Side-chain changes in a nanobody against a T9SS type A sorting domain-containing protein

Our target is a bacterial T9SS type A sorting domain-containing protein: NDKESRLSVYPSFVDHEVNIKGIPQTDSPTKIYIFNSSGEVLYIKEVYDNKQITVDCSGFNAGVYFVKVVSGNISMSERFIKK

Our starting nanobody, numbered sequentially along its chain, is: EVQLVESGGGLVQPGGSLRLSCAASGFTSDISIMYWVRQAPGKGLEWVATILWDGSDKYYVDSVKGRFTISRDNAKKSLYLQMNSLRAEDTAVYYCARVDMSALSSSERRALGIYRGQGTLVTVSS

Computed backbone of the complex, before any changes:
């Protein structure tokens, strides 16, 4: 319910690549998921010390997508639109 | 060839329980994400729950948290949804779904193929 909006996902309207910034650094690996509104997970990356990643979305169908970042007890979400 | 077959649906009273099963066959990828989606009468698809390939991480839509449990048995190539404390609004066709993941590295994966079964009907009614 309380949200701490540290995750930055840009651009909001994606042609080819989406950038994910503000990834928390914890002692645990961080899992990054990209999924569509039907719950289909299209991408997973596990990172350890990255503050930012870039994901190639060229193969994604047009639509609304969600980025979920999980690290230890921290969970963050943001959305983008693939053109 | 590739197949997802759901079973276990039926008519149940509010407060009751059902266990849905899904048998996967013909898939060659070792890395998959499996999940349940449902479609209530006259509505769109709603994601219900997701489980990673090794069973370590499970995620649920808020409306089912504490009532539904997703699990998988990789040896039997099966996915399950234990549904407890069922409510009328849980009435829907439940679809087993699978995403095969292509490993780009040990820590990075991308969807290779996306599959959905034919569904099993769950009716929660007095």
């Amino acid at each position: 319910n309380d949200k701490e909006s540290r995750l930055s996902v840009y651009p909001s309207f994606v042609d080819h690549e989406v950038n994910i910034k503000g990834i928390p650094q914890t002692d645990s690996p961080t899992k990054i998921y990209i999924f569509n509104s039907s719950g289909e997970v299209l991408y997973i990356k596990e990172v350890y010390d990255n503050k930012q990643i870039t994901v190639d979305c060229s193969g994604f169908n047009a639509g609304v997508y969600f980025v979920k970042v999980v690290s230890g007890n921290i969970s963050m979400s943001e959305r983008f639109i693939k053109k | 060839e590739v197949q997802l077959v759901e079973s276990g649906g039926g008519l149940v009273q509010p407060g009751g329980s059902l266990r849905l099963s899904c048998a996967a066959s013909g898939f060659t990828s070792d890395i998959s994400i499996m999940y349940w989606v449902r479609q209530a009468p006259g509505k769109g698809l709603e994601w219900v729950a997701t489980i990673l390939w090794d069973g370590s991480d499970k995620y649920y839509v808020d409306s089912v948290k504490g009532r539904f449990t997703i699990s998988r048995d990789n040896a039997k190539k099966s996915l399950y949804l234990q549904m407890n404390s069922l409510r009328a609004e849980d009435t829907a066709v439940y679809y087993c779904a699978r995403v095969d993941m292509s490993a780009l590295s040990s820590s990075e994966r991308r969807a290779l193929g996306i599959y959905r079964g034919q569904g099993t009907l769950v009716t929660v009614s007095s």

All the structures and binding outcomes here are computed predictions, and none comes from an assay.

Mutant 1. With p.Ser107Asp and p.Glu108Tyr in CDR3, the binder is predicted to fall far short of the starting design, our baseline. In that design, Ser107 makes a backbone-to-backbone hydrogen bond with target Glu46, while Glu108 engages target Tyr43 and Lys45. The mutant has no reliable placement. Aspartate might repel target Glu46, but this pair cannot separate the two effects.

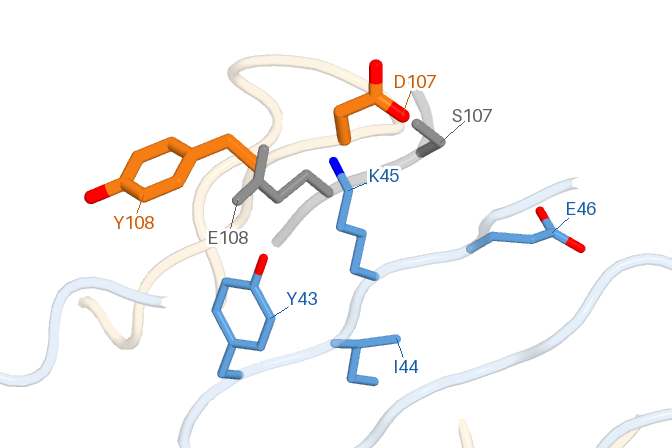
Changes p.Ser107Asp and p.Glu108Tyr are overlaid on the baseline pose near target Tyr43, Ile44, Lys45 and Glu46, with old side chains gray, new ones orange and target residues blue. Dashes in these pictures mark polar contacts in a single prediction; the text follows the consensus of the predictions, so the two can differ.

Mutant 2. If p.Glu108Tyr is introduced alone, binding is expected to weaken sharply. Binder Glu108 hydrogen-bonds to target Tyr43 and forms a salt bridge with target Lys45, both on one strand. Tyrosine is bulkier and uncharged, so it probably suits this spot poorly. It leaves the binding geometry uncertain even without the change at 107.

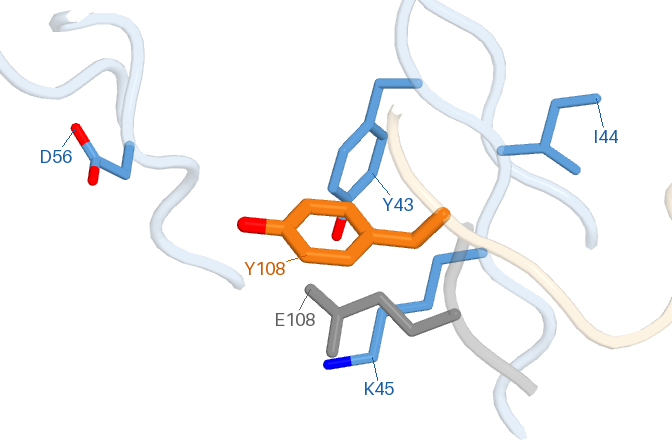
Here p.Glu108Tyr appears beside target Tyr43, Ile44, Lys45 and Asp56.

Mutant 3. The predicted consequence of p.Asp57Gly in CDR2 and p.Ala111Val in CDR3 is much weaker binding. Baseline Asp57 pairs its charge with target Lys31 and hydrogen-bonds to target Tyr33, while binder Ala111 bonds backbone to backbone with target Leu42. Glycine removes a charge and valine adds bulk. No dependable complex emerges, and either could be responsible.

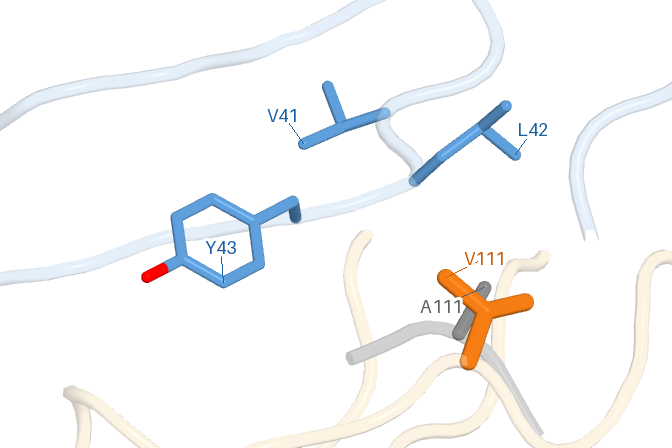
The p.Ala111Val change is overlaid on the baseline pose beside target Val41, Leu42 and Tyr43.

Mutant 4. With p.Arg109Ile in CDR3, the modelled binder underperforms the baseline. Isoleucine keeps arginine's backbone hydrogen bond to target Ile44 and adds packing against that residue. Elsewhere, though, binder Leu52 loses touch with target Tyr33. The local gain may come at the expense of the fit in CDR2.

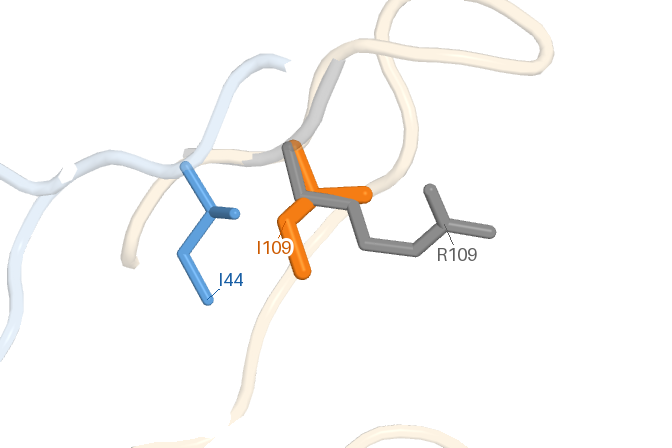
We see p.Arg109Ile next to target Ile44.

Mutant 5. If p.Ile33Thr is introduced into CDR1, predicted binding drops steeply. Binder Ile33 rests against target Val41 and Ile44, a small hydrophobic patch. With threonine, the binder cannot be placed with confidence. A smaller side chain bearing a hydroxyl presumably covers those nonpolar groups less well.

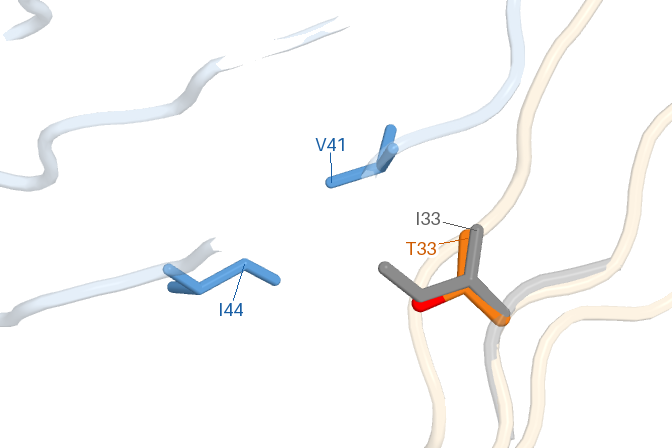
The p.Ile33Thr change is laid onto the baseline pose near target Val41 and Ile44.

Mutant 6. The computed consequence of p.Val99Tyr in CDR3 is greatly weakened binding. Binder Val99 only grazes target Val41, and the mutant yields no trustworthy arrangement, so the contacts explain little. The large ring may crowd the interface or disturb the loop's own shape.

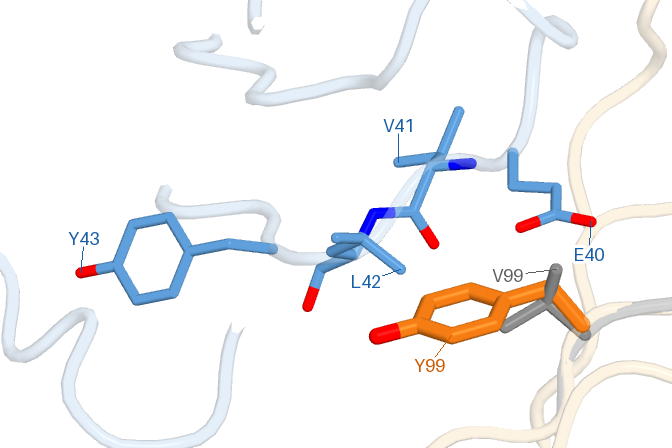
Target Glu40, Val41, Leu42 and Tyr43 accompany p.Val99Tyr, overlaid on the baseline pose.

Mutant 7. With p.Ala111Val alone, the binder is predicted to trail far behind the baseline, with no well-defined position on the target. Alanine lies against target Leu42 while their backbones share a hydrogen bond, an approach that may be too close for a branched side chain. This change suffices for a loss like that of mutant 3, leaving the effect of p.Asp57Gly unknown.

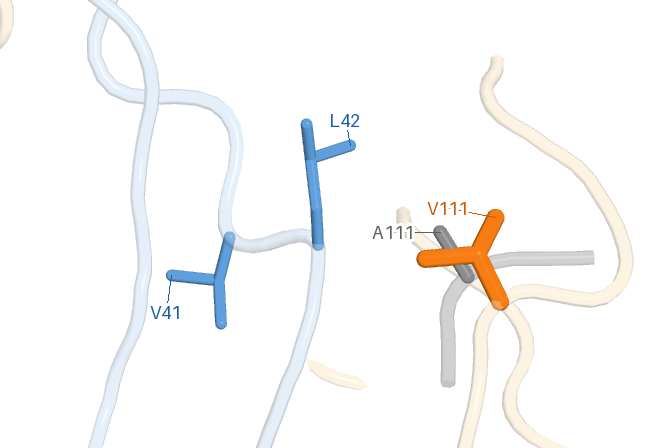
Here p.Ala111Val is drawn with target Val41 and Leu42.

Mutant 8. If p.Leu52Gly in CDR2 and p.Arg110Pro in CDR3 are introduced together, predicted binding stays about the same. Baseline Leu52 touches target Tyr33, and baseline Arg110 hydrogen-bonds to the backbone of target Asp56. The mutant sits differently, with its Pro110 against target Tyr33 and Phe35 and its Gly52 making no consistent contact. That tells us little about either change in the original orientation, and we keep the baseline.

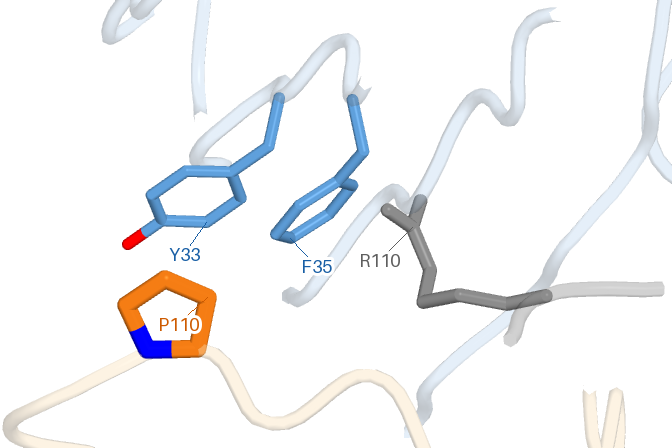
The p.Arg110Pro change appears by target Tyr33 and Phe35, with the old binder laid onto the new pose.

Mutant 9. The expected consequence of p.Arg109Leu and p.Ile114Lys, both in CDR3, is a large loss of binding. Baseline Arg109 bonds to the backbone of target Ile44, and baseline Ile114 leans against target Glu40. You might imagine lysine pairing with that glutamate, but no credible complex supports this, and we cannot assign the loss to either change.

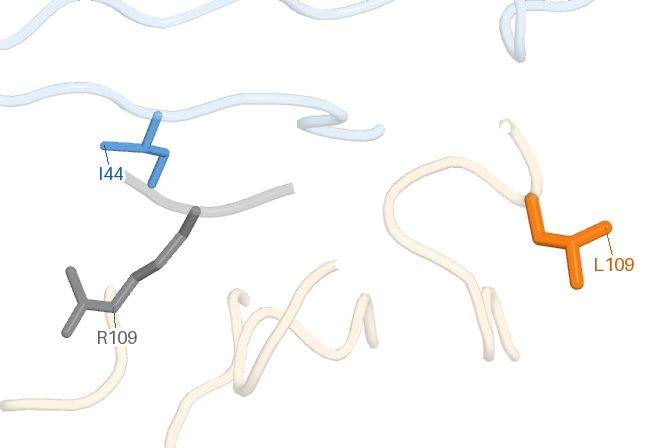
The p.Arg109Leu change is overlaid on the baseline pose at target Ile44.

Mutant 10. With p.Tyr35Ser in CDR1, the binder fares far worse than the baseline in the prediction. Binder Tyr35 lies over Gly39 and Glu40 in a target loop, whereas the mutant's placement is unresolved. Serine keeps a hydroxyl but lacks the ring, which suggests that reach and a broad packing surface matter here.

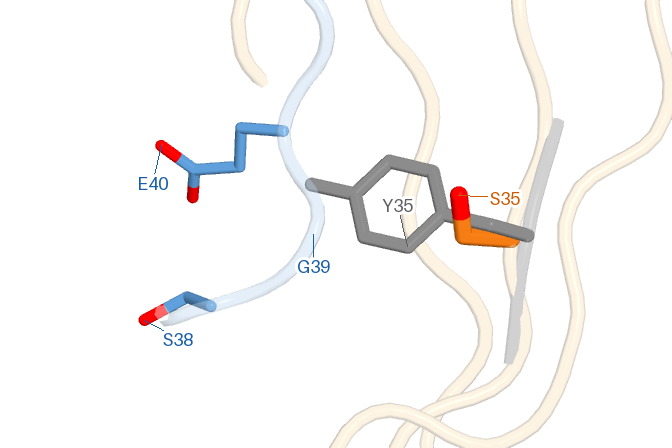
We see p.Tyr35Ser laid onto the baseline pose near target Ser38, Gly39 and Glu40.

Mutant 11. If p.Asp57Ile and p.Ile114Tyr are introduced, computed binding weakens greatly. Isoleucine cannot reproduce aspartate's salt bridge to target Lys31 or its hydrogen bond to target Tyr33, and tyrosine needs more room beside target Glu40. Both are plausible costs, but we have no reliable structure and neither change is isolated.

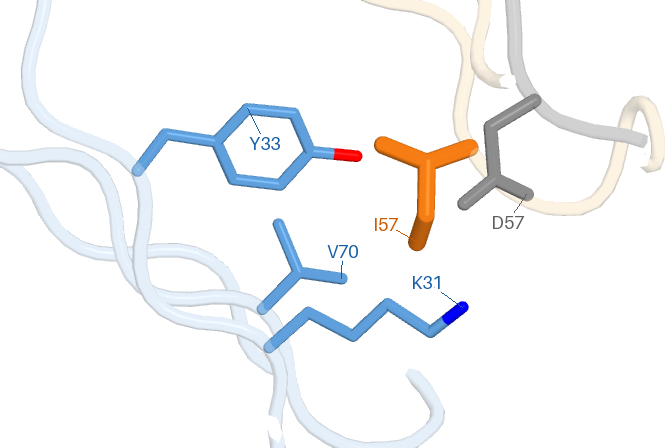
Here p.Asp57Ile is shown with target Lys31, Tyr33 and Val70.

Mutant 12. The predicted consequence of p.Arg110Val is strengthened binding. Arginine's hydrogen bond to the backbone of target Asp56 disappears, and valine only brushes target Leu42 and Tyr43. Binder framework residue Arg116 also loses its salt bridge with target Glu40. These contacts do not explain the gain, though valine's preference for an extended backbone might help. This becomes our baseline.

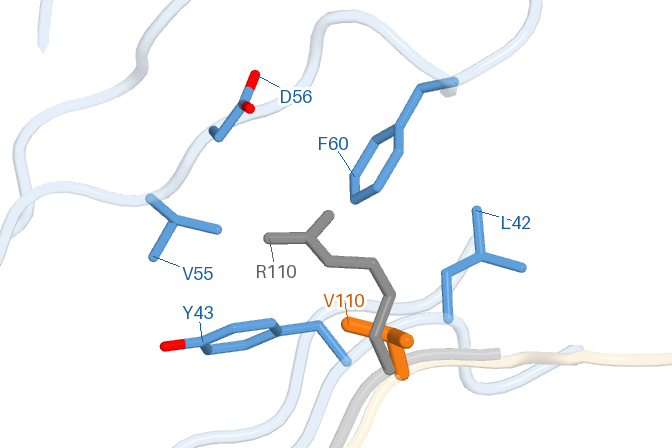
The p.Arg110Val change appears with target Leu42, Tyr43, Val55, Asp56 and Phe60.

Mutant 13. With p.Ala111Val added to the new baseline, predicted binding is far poorer. Alanine still touches target Leu42 and bonds to its backbone, and valine again leaves the complex ill-defined. Seeing this with either arginine or valine next door strengthens the inference that space at binder position 111 is tight.

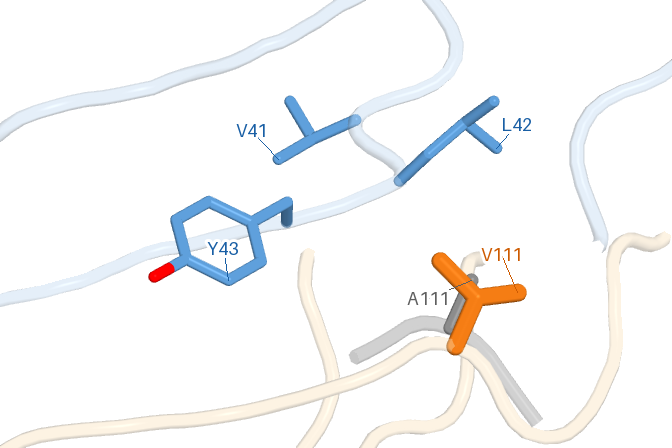
Target Val41, Leu42 and Tyr43 are drawn with p.Ala111Val, overlaid on the baseline pose.

Mutant 14. If p.Glu108His is introduced, binding is expected to fall substantially. In this baseline, Glu108 hydrogen-bonds to target Tyr43 and nestles against both it and target Lys45. The histidine mutant has no convincing placement. Two different rings now fare poorly here, suggesting a preference for a flexible, acidic side chain near that lysine.

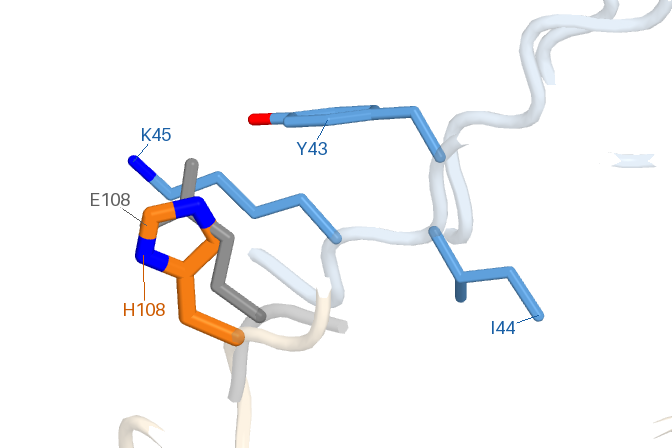
We see p.Glu108His beside target Tyr43, Ile44 and Lys45.

Mutant 15. The modelled consequence of p.Met101Phe in CDR3 is weakened binding. Methionine contacts target Ile44 in this baseline, and phenylalanine keeps that contact while also reaching target Val41. The added contact does not account for a loss. Perhaps flexible methionine adapts to this surface better than a rigid ring.

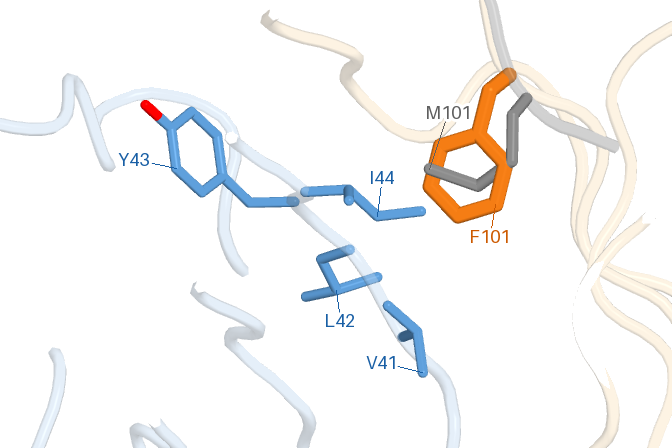
Here p.Met101Phe appears with target Val41, Leu42, Tyr43 and Ile44.

Mutant 16. With p.Arg109Tyr in place, the binder is predicted to outbind the baseline. Tyrosine preserves the backbone hydrogen bond with target Ile44 and adds packing against it. Isoleucine does the same in mutant 4 yet fares worse, so hydrophobic contact alone is not the explanation. The flat ring may fit without disturbing CDR2, although the neighbor at binder position 110 also differs. We carry Tyr109 forward.

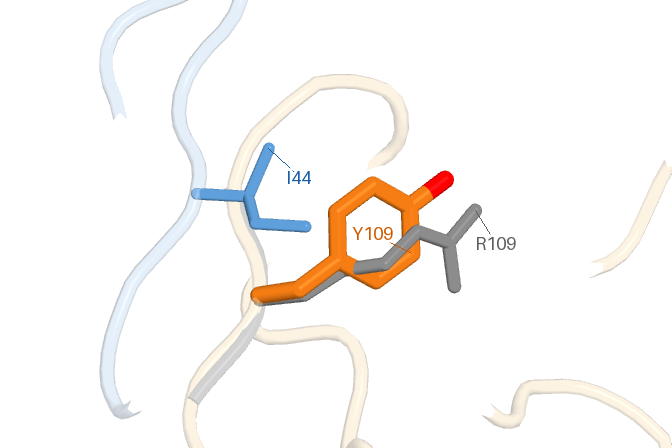
The p.Arg109Tyr change is shown next to target Ile44.

Mutant 17. If p.Ser107Gly and p.Val110Arg are introduced together, predicted binding improves. Glycine keeps the backbone hydrogen bond with target Glu46 but gives up serine's packing there, while the restored arginine bonds again to the backbone of target Asp56. Glycine may let the loop settle more easily. Still, mutant 12 favors valine at 110 in another setting, and neither change is isolated here, so credit goes to the pair. Both enter the baseline.

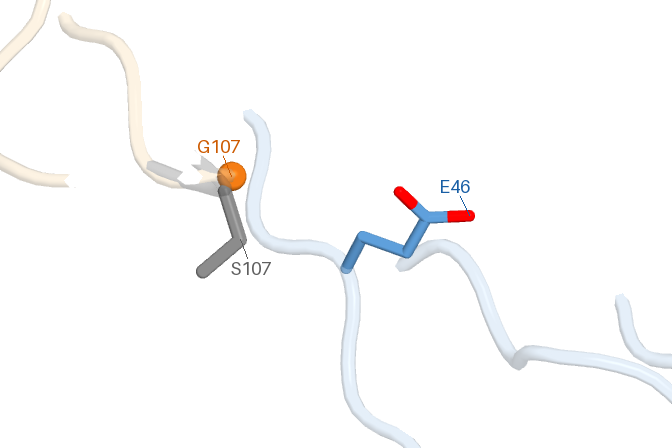
We see p.Ser107Gly beside target Glu46.

Mutant 18. The computed consequence of p.Leu52Tyr is much weaker binding. Where leucine touches target Tyr33, tyrosine also hydrogen-bonds to it and reaches target Lys31 and Ile44. Binder Glu108 gains a salt bridge with target Lys45, but binder Ile33 loses contact with target Val41. The larger ring may unsettle that hydrophobic patch, though the contacts alone do not explain so large a drop.

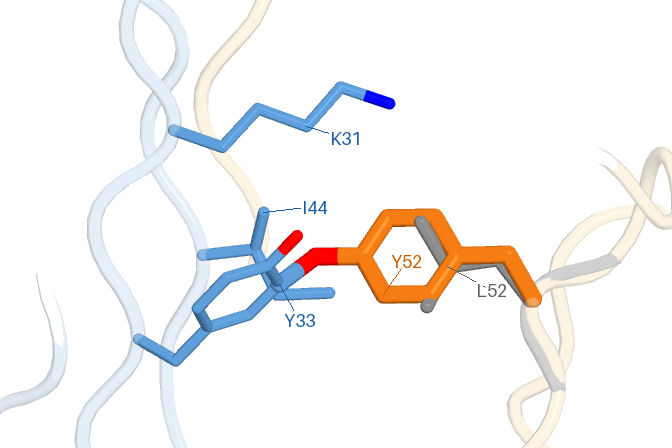
Here p.Leu52Tyr is drawn with target Lys31, Tyr33 and Ile44.

The best design overall is mutant 17. It differs from the start by p.Ser107Gly and p.Arg109Tyr, since position 110 returns to arginine. Its interface is modelled with confidence, and its predicted binding is far better than that of the starting nanobody.

Its sequence is: EVQLVESGGGLVQPGGSLRLSCAASGFTSDISIMYWVRQAPGKGLEWVATILWDGSDKYYVDSVKGRFTISRDNAKKSLYLQMNSLRAEDTAVYYCARVDMSALSSGEYRALGIYRGQGTLVTVSS

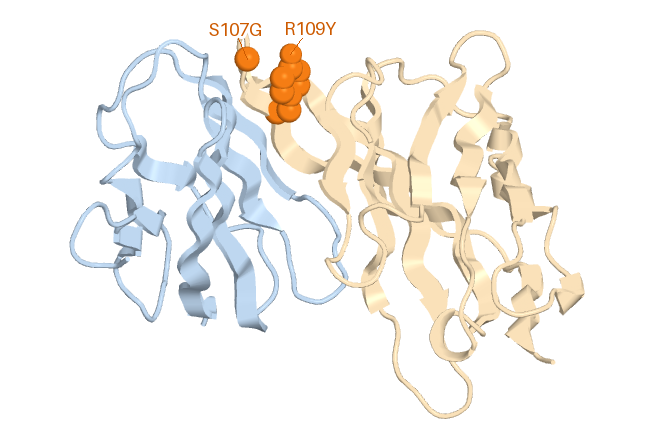
The whole final complex shows the target in pale blue and the binder in pale orange, with side chains that differ from the start as orange spheres.

So what does this target want from a binder? The predictions favor a CDR3 that runs along a target strand, with binder positions 107, 109 and 111 bonding backbone to backbone with target Glu46, Ile44 and Leu42. They favor glutamate at 108, facing target Tyr43 and Lys45, tyrosine at 109 and a small alanine at 111. Position 110 is more permissive: valine helps in one setting, and arginine accompanies Gly107 in the best design.

Around that strand, the favored binder covers target Val41, Tyr43 and Ile44 with its hydrophobic Ile33, Trp53 and Met101. Its Tyr35, Trp47 and Ile114 meet the target loop at Gly39 and Glu40. Its Leu52 and Tyr59 engage target Tyr33, and its acidic Asp57 pairs with target Lys31. For binder positions 47, 53, 57, 59 and 114, we are relying on modelled contacts, because no mutant tests them alone.

The predictions argue against tyrosine or histidine at binder position 108, isoleucine at 109, valine at 111, smaller polar residues at 33 and 35, and the aromatic replacements tried at 52, 99 and 101. They favor preserving this close fit, since a side chain that adds contacts can still weaken predicted binding.